# Designing a minibinder against DNA-deoxyinosine glycosylase

How can a small protein grip a surface where flexible, positively charged side chains lie among greasy ones? Charges are costly to pull out of water without a partner, while hydrophobic groups need a close fit. That was the problem on this face of DNA-deoxyinosine glycosylase from Burkholderiales. All structures and effects on binding here were computational predictions, not measurements.

Target sequence: MDRRIETLILGSFPGQASLNAAQYYAHKHNQFWRLMSAVLDCDLAALPYRARLGALLAHRIGLWDIIAHCERNGSLDSAIRNARHNDFALLKRRAPPLNKVCFNGKTAARCAPQFAGQGYAILLLPSSSPAFTVPFETKLASWRRIVAD

Starting binder, 94 residues: SELKELIEKAKKLRKKLGVEADVFDAGEGYLALYVQSKKGIIGLFISKDVSLLLEVVEELAKASPEEFDKAMEEAAKKFKKAGVNVAENFNAND

The predicted pose of the binder on its target:
């Protein structure tokens, strides 16, 4: 986690990332990168994966992979416990300016109370999954709040 | 128990309005009521006081499907003043 991050996005990452095993939202039908492209006004999908992460970091945005691990291993309770047992002192040391946590979908939102209890600002996001069939523009209206004060 | 009543009312809300409505343990004696409308409006109501969460569900159950999103915004404002911790995606004024 980079020391410059001010905003963290927690998400549920469906399925196994078949390409390189370690890429967030690698499934081509997930709308995450399309939503973030619109939010940042930058065509992230045209970039290699590492450059996408760099673009997020340029806007002081980080991704957290604990929820993706839970979904891939089938242990939602373990991911929730890990988020509750995370050392928030460590988080404050690793990312001192972090002040906002965004939760991509219902599963991630189960962790929101623990972060709210630590004084972080909370933003709940409609899921980037195509299975959540709300129109893209409606999702985008909420997602634009990631970069709003 | 009030917890069983809260769970049953959340189930009735799902059936009546077709919304997502779930109750879960938020730790340290807190309960959380998660509500998501068909149009993607999300509210998370967190409290140690189950009766306040029951009031939230009862307020939301009064709304027609067409007025549900407005009812969510109004409930968020009302229950924040009553001491419920509320997280949402509509950025209602505190």

The starting binder, our first baseline, laid four strands against the target. Glu20 and Asp22 formed salt bridges with the target's Lys106, hydrophobic side chains covered the target's Pro113 and its stretch from Ile122 to Pro126, and a terminal loop reached the target's Ser142 and Arg145. Each mutant was compared with the best design so far.

1. Let's talk about Glu28Tyr + Tyr34Phe + Leu44Arg + Ala87Lys. The set was predicted to hurt binding, and no reliable complex emerged. In the baseline, Tyr34 lay against the target's Lys106 and Ala109, Leu44 against Pro113, and Ala87 against Ile122 and Leu124, while Glu28 had no steady partner. Putting positive charges on hydrophobic patches may have been costly, but no single mutation could be blamed.

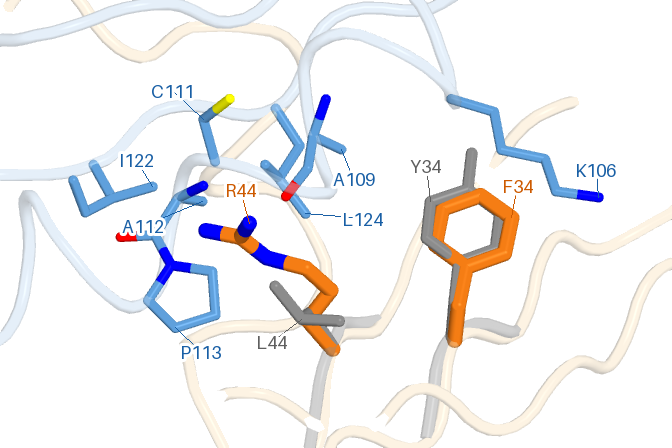
Leu44Arg and Tyr34Phe overlaid on the baseline pose near the target's Lys106, Ala109 and Pro113, with old side chains gray, new ones orange and target residues blue. Each close-up shows one of several predicted models, with close polar atoms joined by dashes; the text follows the consensus of the predictions, so the two can differ.

2. Once Glu88Lys was introduced, the binder was predicted to be weaker and had no dependable placement. Glu88, on the fourth strand, had only grazed the target's Ile122, Leu123 and Leu124, so its contacts explained little.

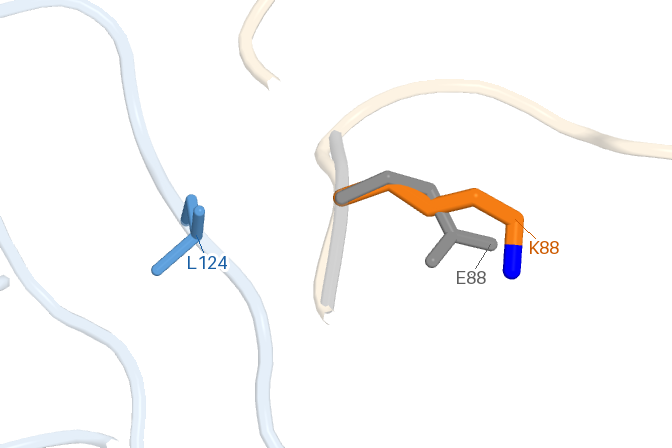
Glu88Lys beside the target's Leu124.

3. For this binder, Ile46Met was predicted to be about binding-neutral. Both side chains rested on the target's Pro113 from the third strand, and the binder's Phe24 now reached that proline too. Either hydrophobic shape apparently served, and the baseline kept isoleucine.

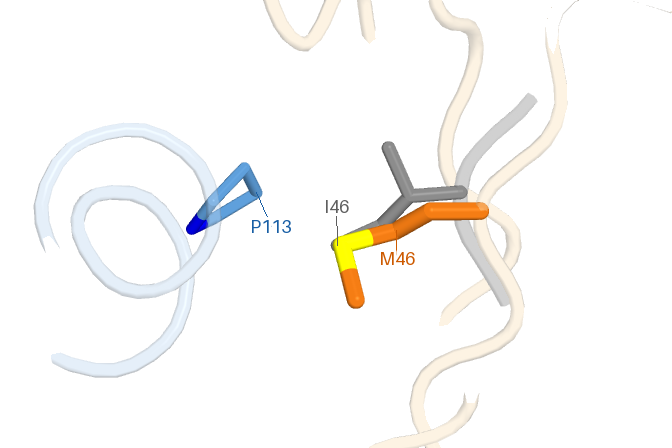
Ile46Met beside the target's Pro113.

4. Against the target, Tyr34Trp made for a worse predicted binder, with no trustworthy pose. Tyrosine on the second strand had fitted against the target's Lys106 and Ala109. The larger indole may have lacked room there.

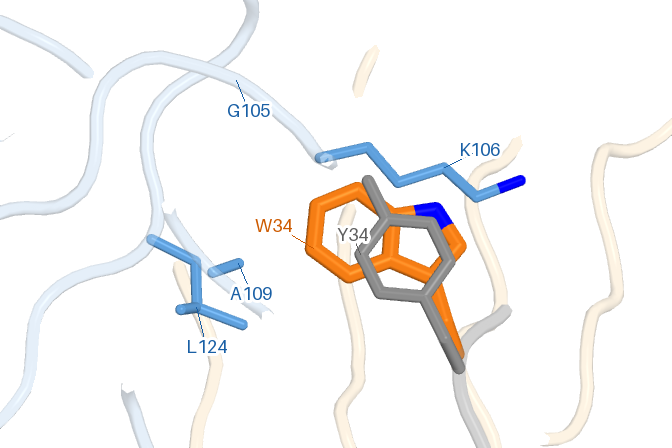
Tyr34Trp with the target's Gly105, Lys106, Ala109 and Leu124.

5. Upon Glu20Lys, the complex was expected to form less readily, and its arrangement became uncertain. The mutation replaced a first-strand salt bridge partner of the target's Lys106 with another positive charge, presumably turning attraction into repulsion.

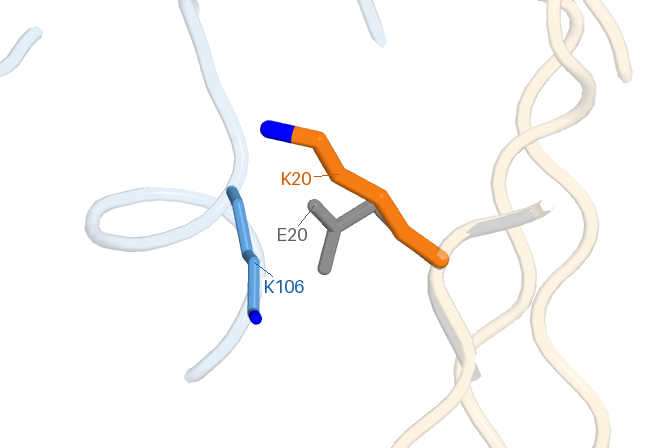
Glu20Lys overlaid on the baseline pose beside the target's Lys106.

6. Let's talk about Glu28Tyr on its own. It left predicted binding about the same. The loop glutamate had lacked a steady partner, whereas tyrosine leaned on the target's His85 and hydrogen-bonded to it. Perhaps such an exposed contact barely repaid the water it displaced. Glu28 stayed.

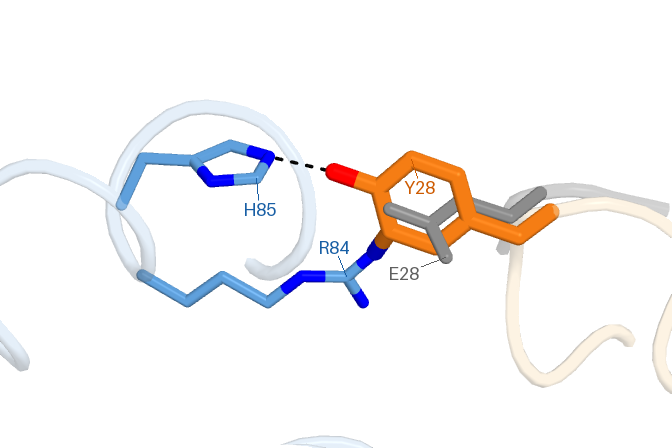
Glu28Tyr with the target's Arg84 and His85.

7. Once Glu88Phe was introduced, the binder was again modelled as weaker, without a credible pose. A neutral ring had now fared poorly near the target's Leu124, as lysine had. Losing the negative charge might have mattered, though the glutamate had shown no salt bridge.

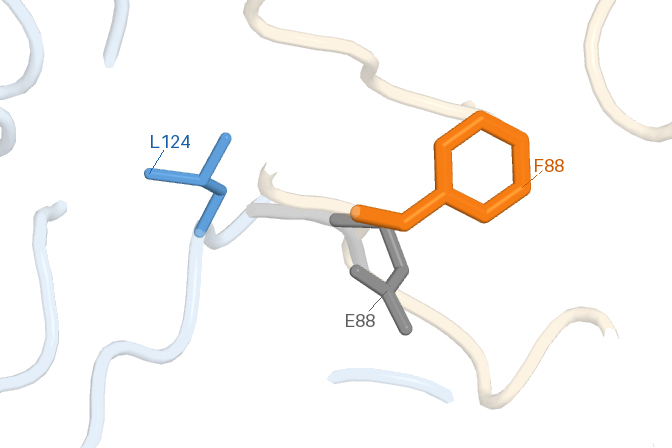
Glu88Phe beside the target's Leu124.

8. For this binder, Phe24Trp was predicted to help binding, and it became the baseline. Phenylalanine on the first strand had lain against the target's Arg110, while tryptophan covered Lys106 and Ala109 as well. A broad ring suits the long hydrocarbon stems of lysine and arginine, which probably explained the gain.

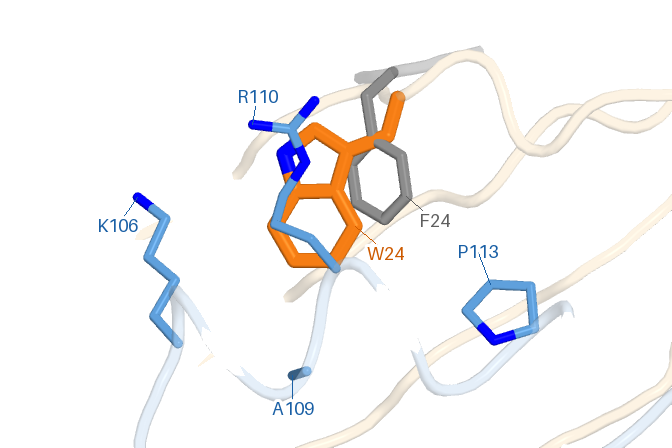
Phe24Trp with the target's Lys106, Ala109, Arg110 and Pro113.

9. Against the target, Glu20Asp made for a far better predicted binder and was carried forward. Both acids formed a salt bridge with the target's Lys106, so the contacts alone did not explain the large gain. Aspartate is one methylene shorter and may have held its charge in place with less flexibility to surrender.

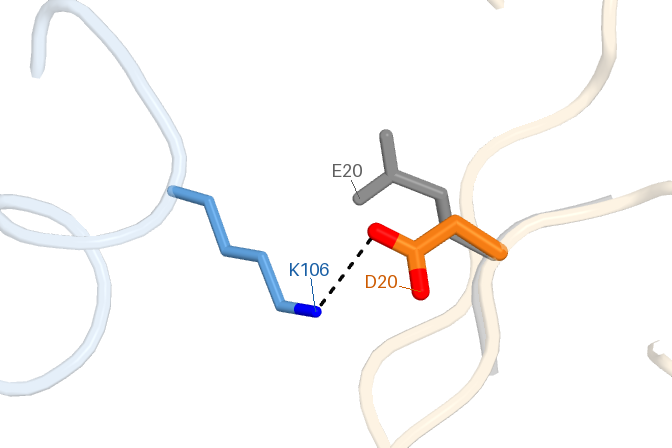
Glu20Asp beside the target's Lys106.

10. Upon Asp22Trp + Tyr34Gln + Leu44Phe + Ala92Arg, the complex was expected to form far less readily, and no convincing pose remained. The set removed an acid and an aromatic ring from around the target's Lys106, enlarged a side chain on its Pro113, and put a positive charge where alanine had touched its Arg145. Any of these could have contributed.

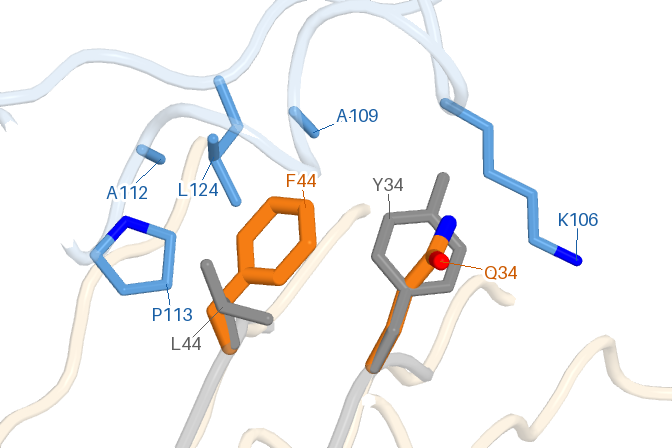
Leu44Phe and Tyr34Gln overlaid on the baseline pose near the target's Lys106, Pro113 and Leu124.

11. Let's talk about Gly40Pro. It was predicted to help binding and joined the baseline. The loop glycine had only brushed the target's Phe132 and Val134, whereas proline nestled against both and against Pro126. Its ring added hydrophobic surface and probably stiffened the loop. The binder's Asp22 stopped packing against the target's Lys106 but kept its salt bridge.

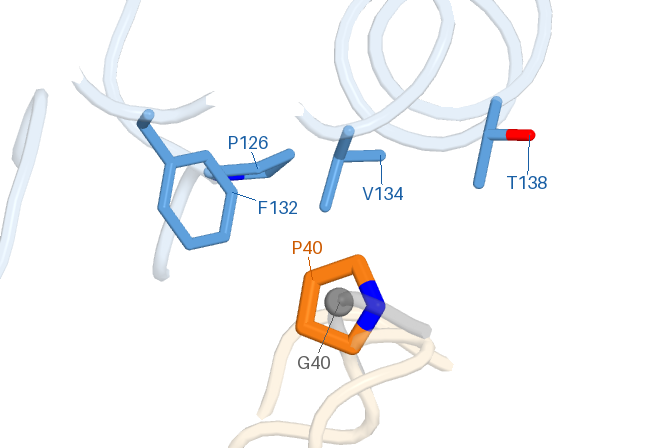
Gly40Pro with the target's Pro126, Phe132, Val134 and Thr138.

12. Once Glu88Trp was introduced, the binder was predicted to be weaker. By now position 88 shared a backbone hydrogen bond with the target's Leu124, and tryptophan preserved it. The binder's Glu28 gained a salt bridge with the target's Arg84 and Asn89 a backbone hydrogen bond to Ser142, but Pro40 lost touch with Pro126. These mixed shifts offered no clear explanation.

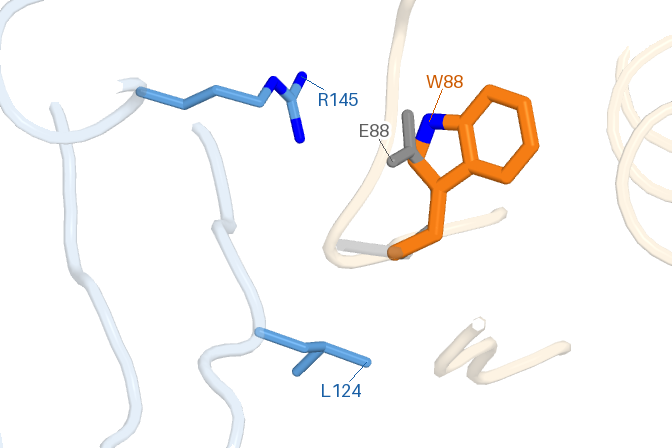
Glu88Trp with the target's Leu124 and Arg145.

13. For this binder, Ala26Ile + Lys38Phe + Asn85Phe + Glu88Phe was predicted to hinder binding severely. Ile26 stayed on the target's Pro113 but lost alanine's backbone hydrogen bond to Gln114. Backbone hydrogen bonds also vanished between position 88 and the target's Leu124, and between Asn89 and the target's Arg145. Phe38 merely skimmed the target's Val134, as lysine had, and Phe85 found no steady partner. Together, the bulky groups may have disturbed close backbone contact.

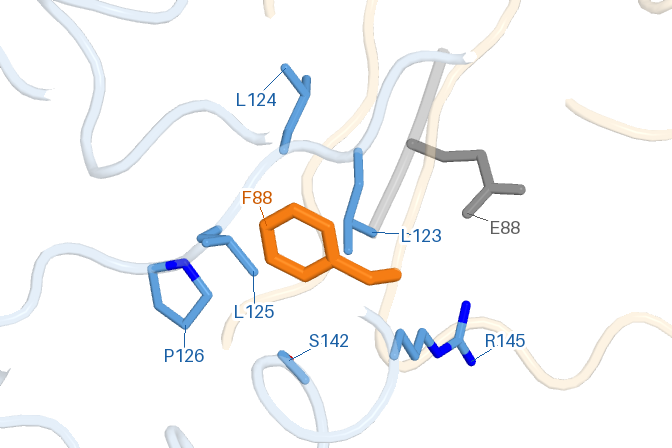
Glu88Phe near the target's Leu123, Leu124 and Arg145, with the baseline binder overlaid on the mutant's pose.

14. Against the target, the reversion Trp24Phe made for a far worse predicted binder. Phenylalanine still touched the target's Lys106 and Arg110 but gave up Ala109. The binder's Tyr34 picked up that contact, apparently without compensating. This supported the idea that position 24 needed the broader ring.

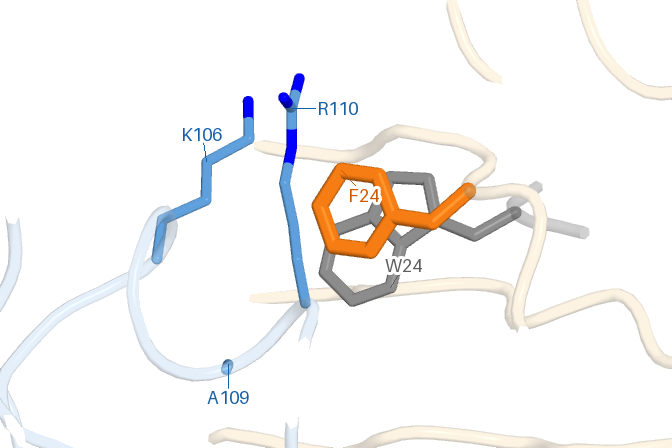
Trp24Phe with the target's Lys106, Ala109 and Arg110.

15. Upon Leu17Lys + Gly43Ala + Glu88Trp + Phe90Leu, the complex was expected to form more readily, and all four entered the baseline. Their own contacts hardly changed: position 17 had no steady partner, 43 grazed the target's Leu124, and 88 and 90 kept backbone hydrogen bonds to its Leu124 and Arg145. Elsewhere, the binder's Leu44 gained contact with Leu124 and Ala92 with the target's Lys100. Meanwhile Pro40 left the target's Pro126, Ala87 left Leu124, and Asn89 lost its backbone hydrogen bond to Arg145. Since Glu88Trp alone had been unfavorable, the gain presumably depended on its companions, though none could be singled out.

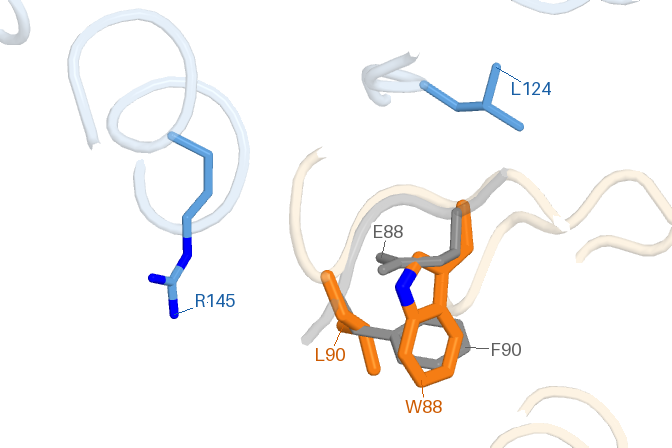
Glu88Trp and Phe90Leu with the target's Leu124 and Arg145.

16. Let's talk about Asn85Leu. It was predicted to hurt binding and was not kept. Asparagine on the fourth strand had lightly touched the target's Ala116, whereas leucine had no steady partner, and the binder's Asn89 came away from the target's Leu124. The added hydrophobic group apparently had nothing to cover.

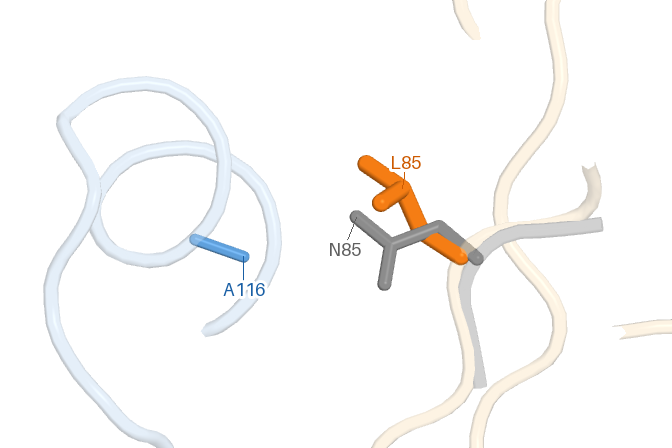
Asn85Leu near the target's Ala116.

The best design was mutant 15, carrying Leu17Lys + Glu20Asp + Phe24Trp + Gly40Pro + Gly43Ala + Glu88Trp + Phe90Leu. It was predicted to bind far better than the start, with a confidently modelled interface.

Final binder: SELKELIEKAKKLRKKKGVDADVWDAGEGYLALYVQSKKPIIALFISKDVSLLLEVVEELAKASPEEFDKAMEEAAKKFKKAGVNVAWNLNAND

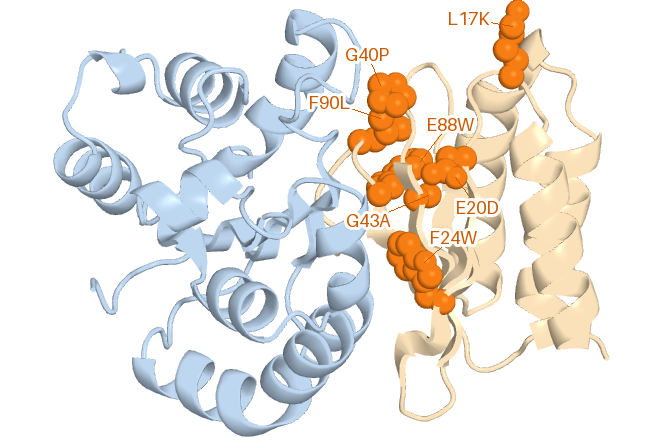
The whole final complex, with the target pale blue, the binder pale orange and side chains that differ from the start as orange spheres.

So what did this target want? Around its Lys106, Ala109 and Arg110, the predictions favored acids and aromatic rings from the binder: short aspartate at 20, tryptophan at 24, and the original Asp22 and Tyr34. They favored proline at binder position 40, against the target's Phe132 and Val134. The binder's Ala26, Ile42, Leu44 and Ile46 supplied modest hydrophobic cover across the target's Pro113, Leu124 and Pro126, with methionine tolerated at 46. Hydrogen bonds, mostly involving backbone, tied binder positions 88, 89, 90 and 93 to the target's Leu124, Ser142, Arg145 and Ile122, respectively.

The predictions argued against a positive charge at binder position 20, a smaller ring at 24, a larger ring at 34 and greasy side chains at 85. Position 88 called for caution: every lone replacement of its glutamate lowered predicted binding, and tryptophan was favored only alongside other mutations.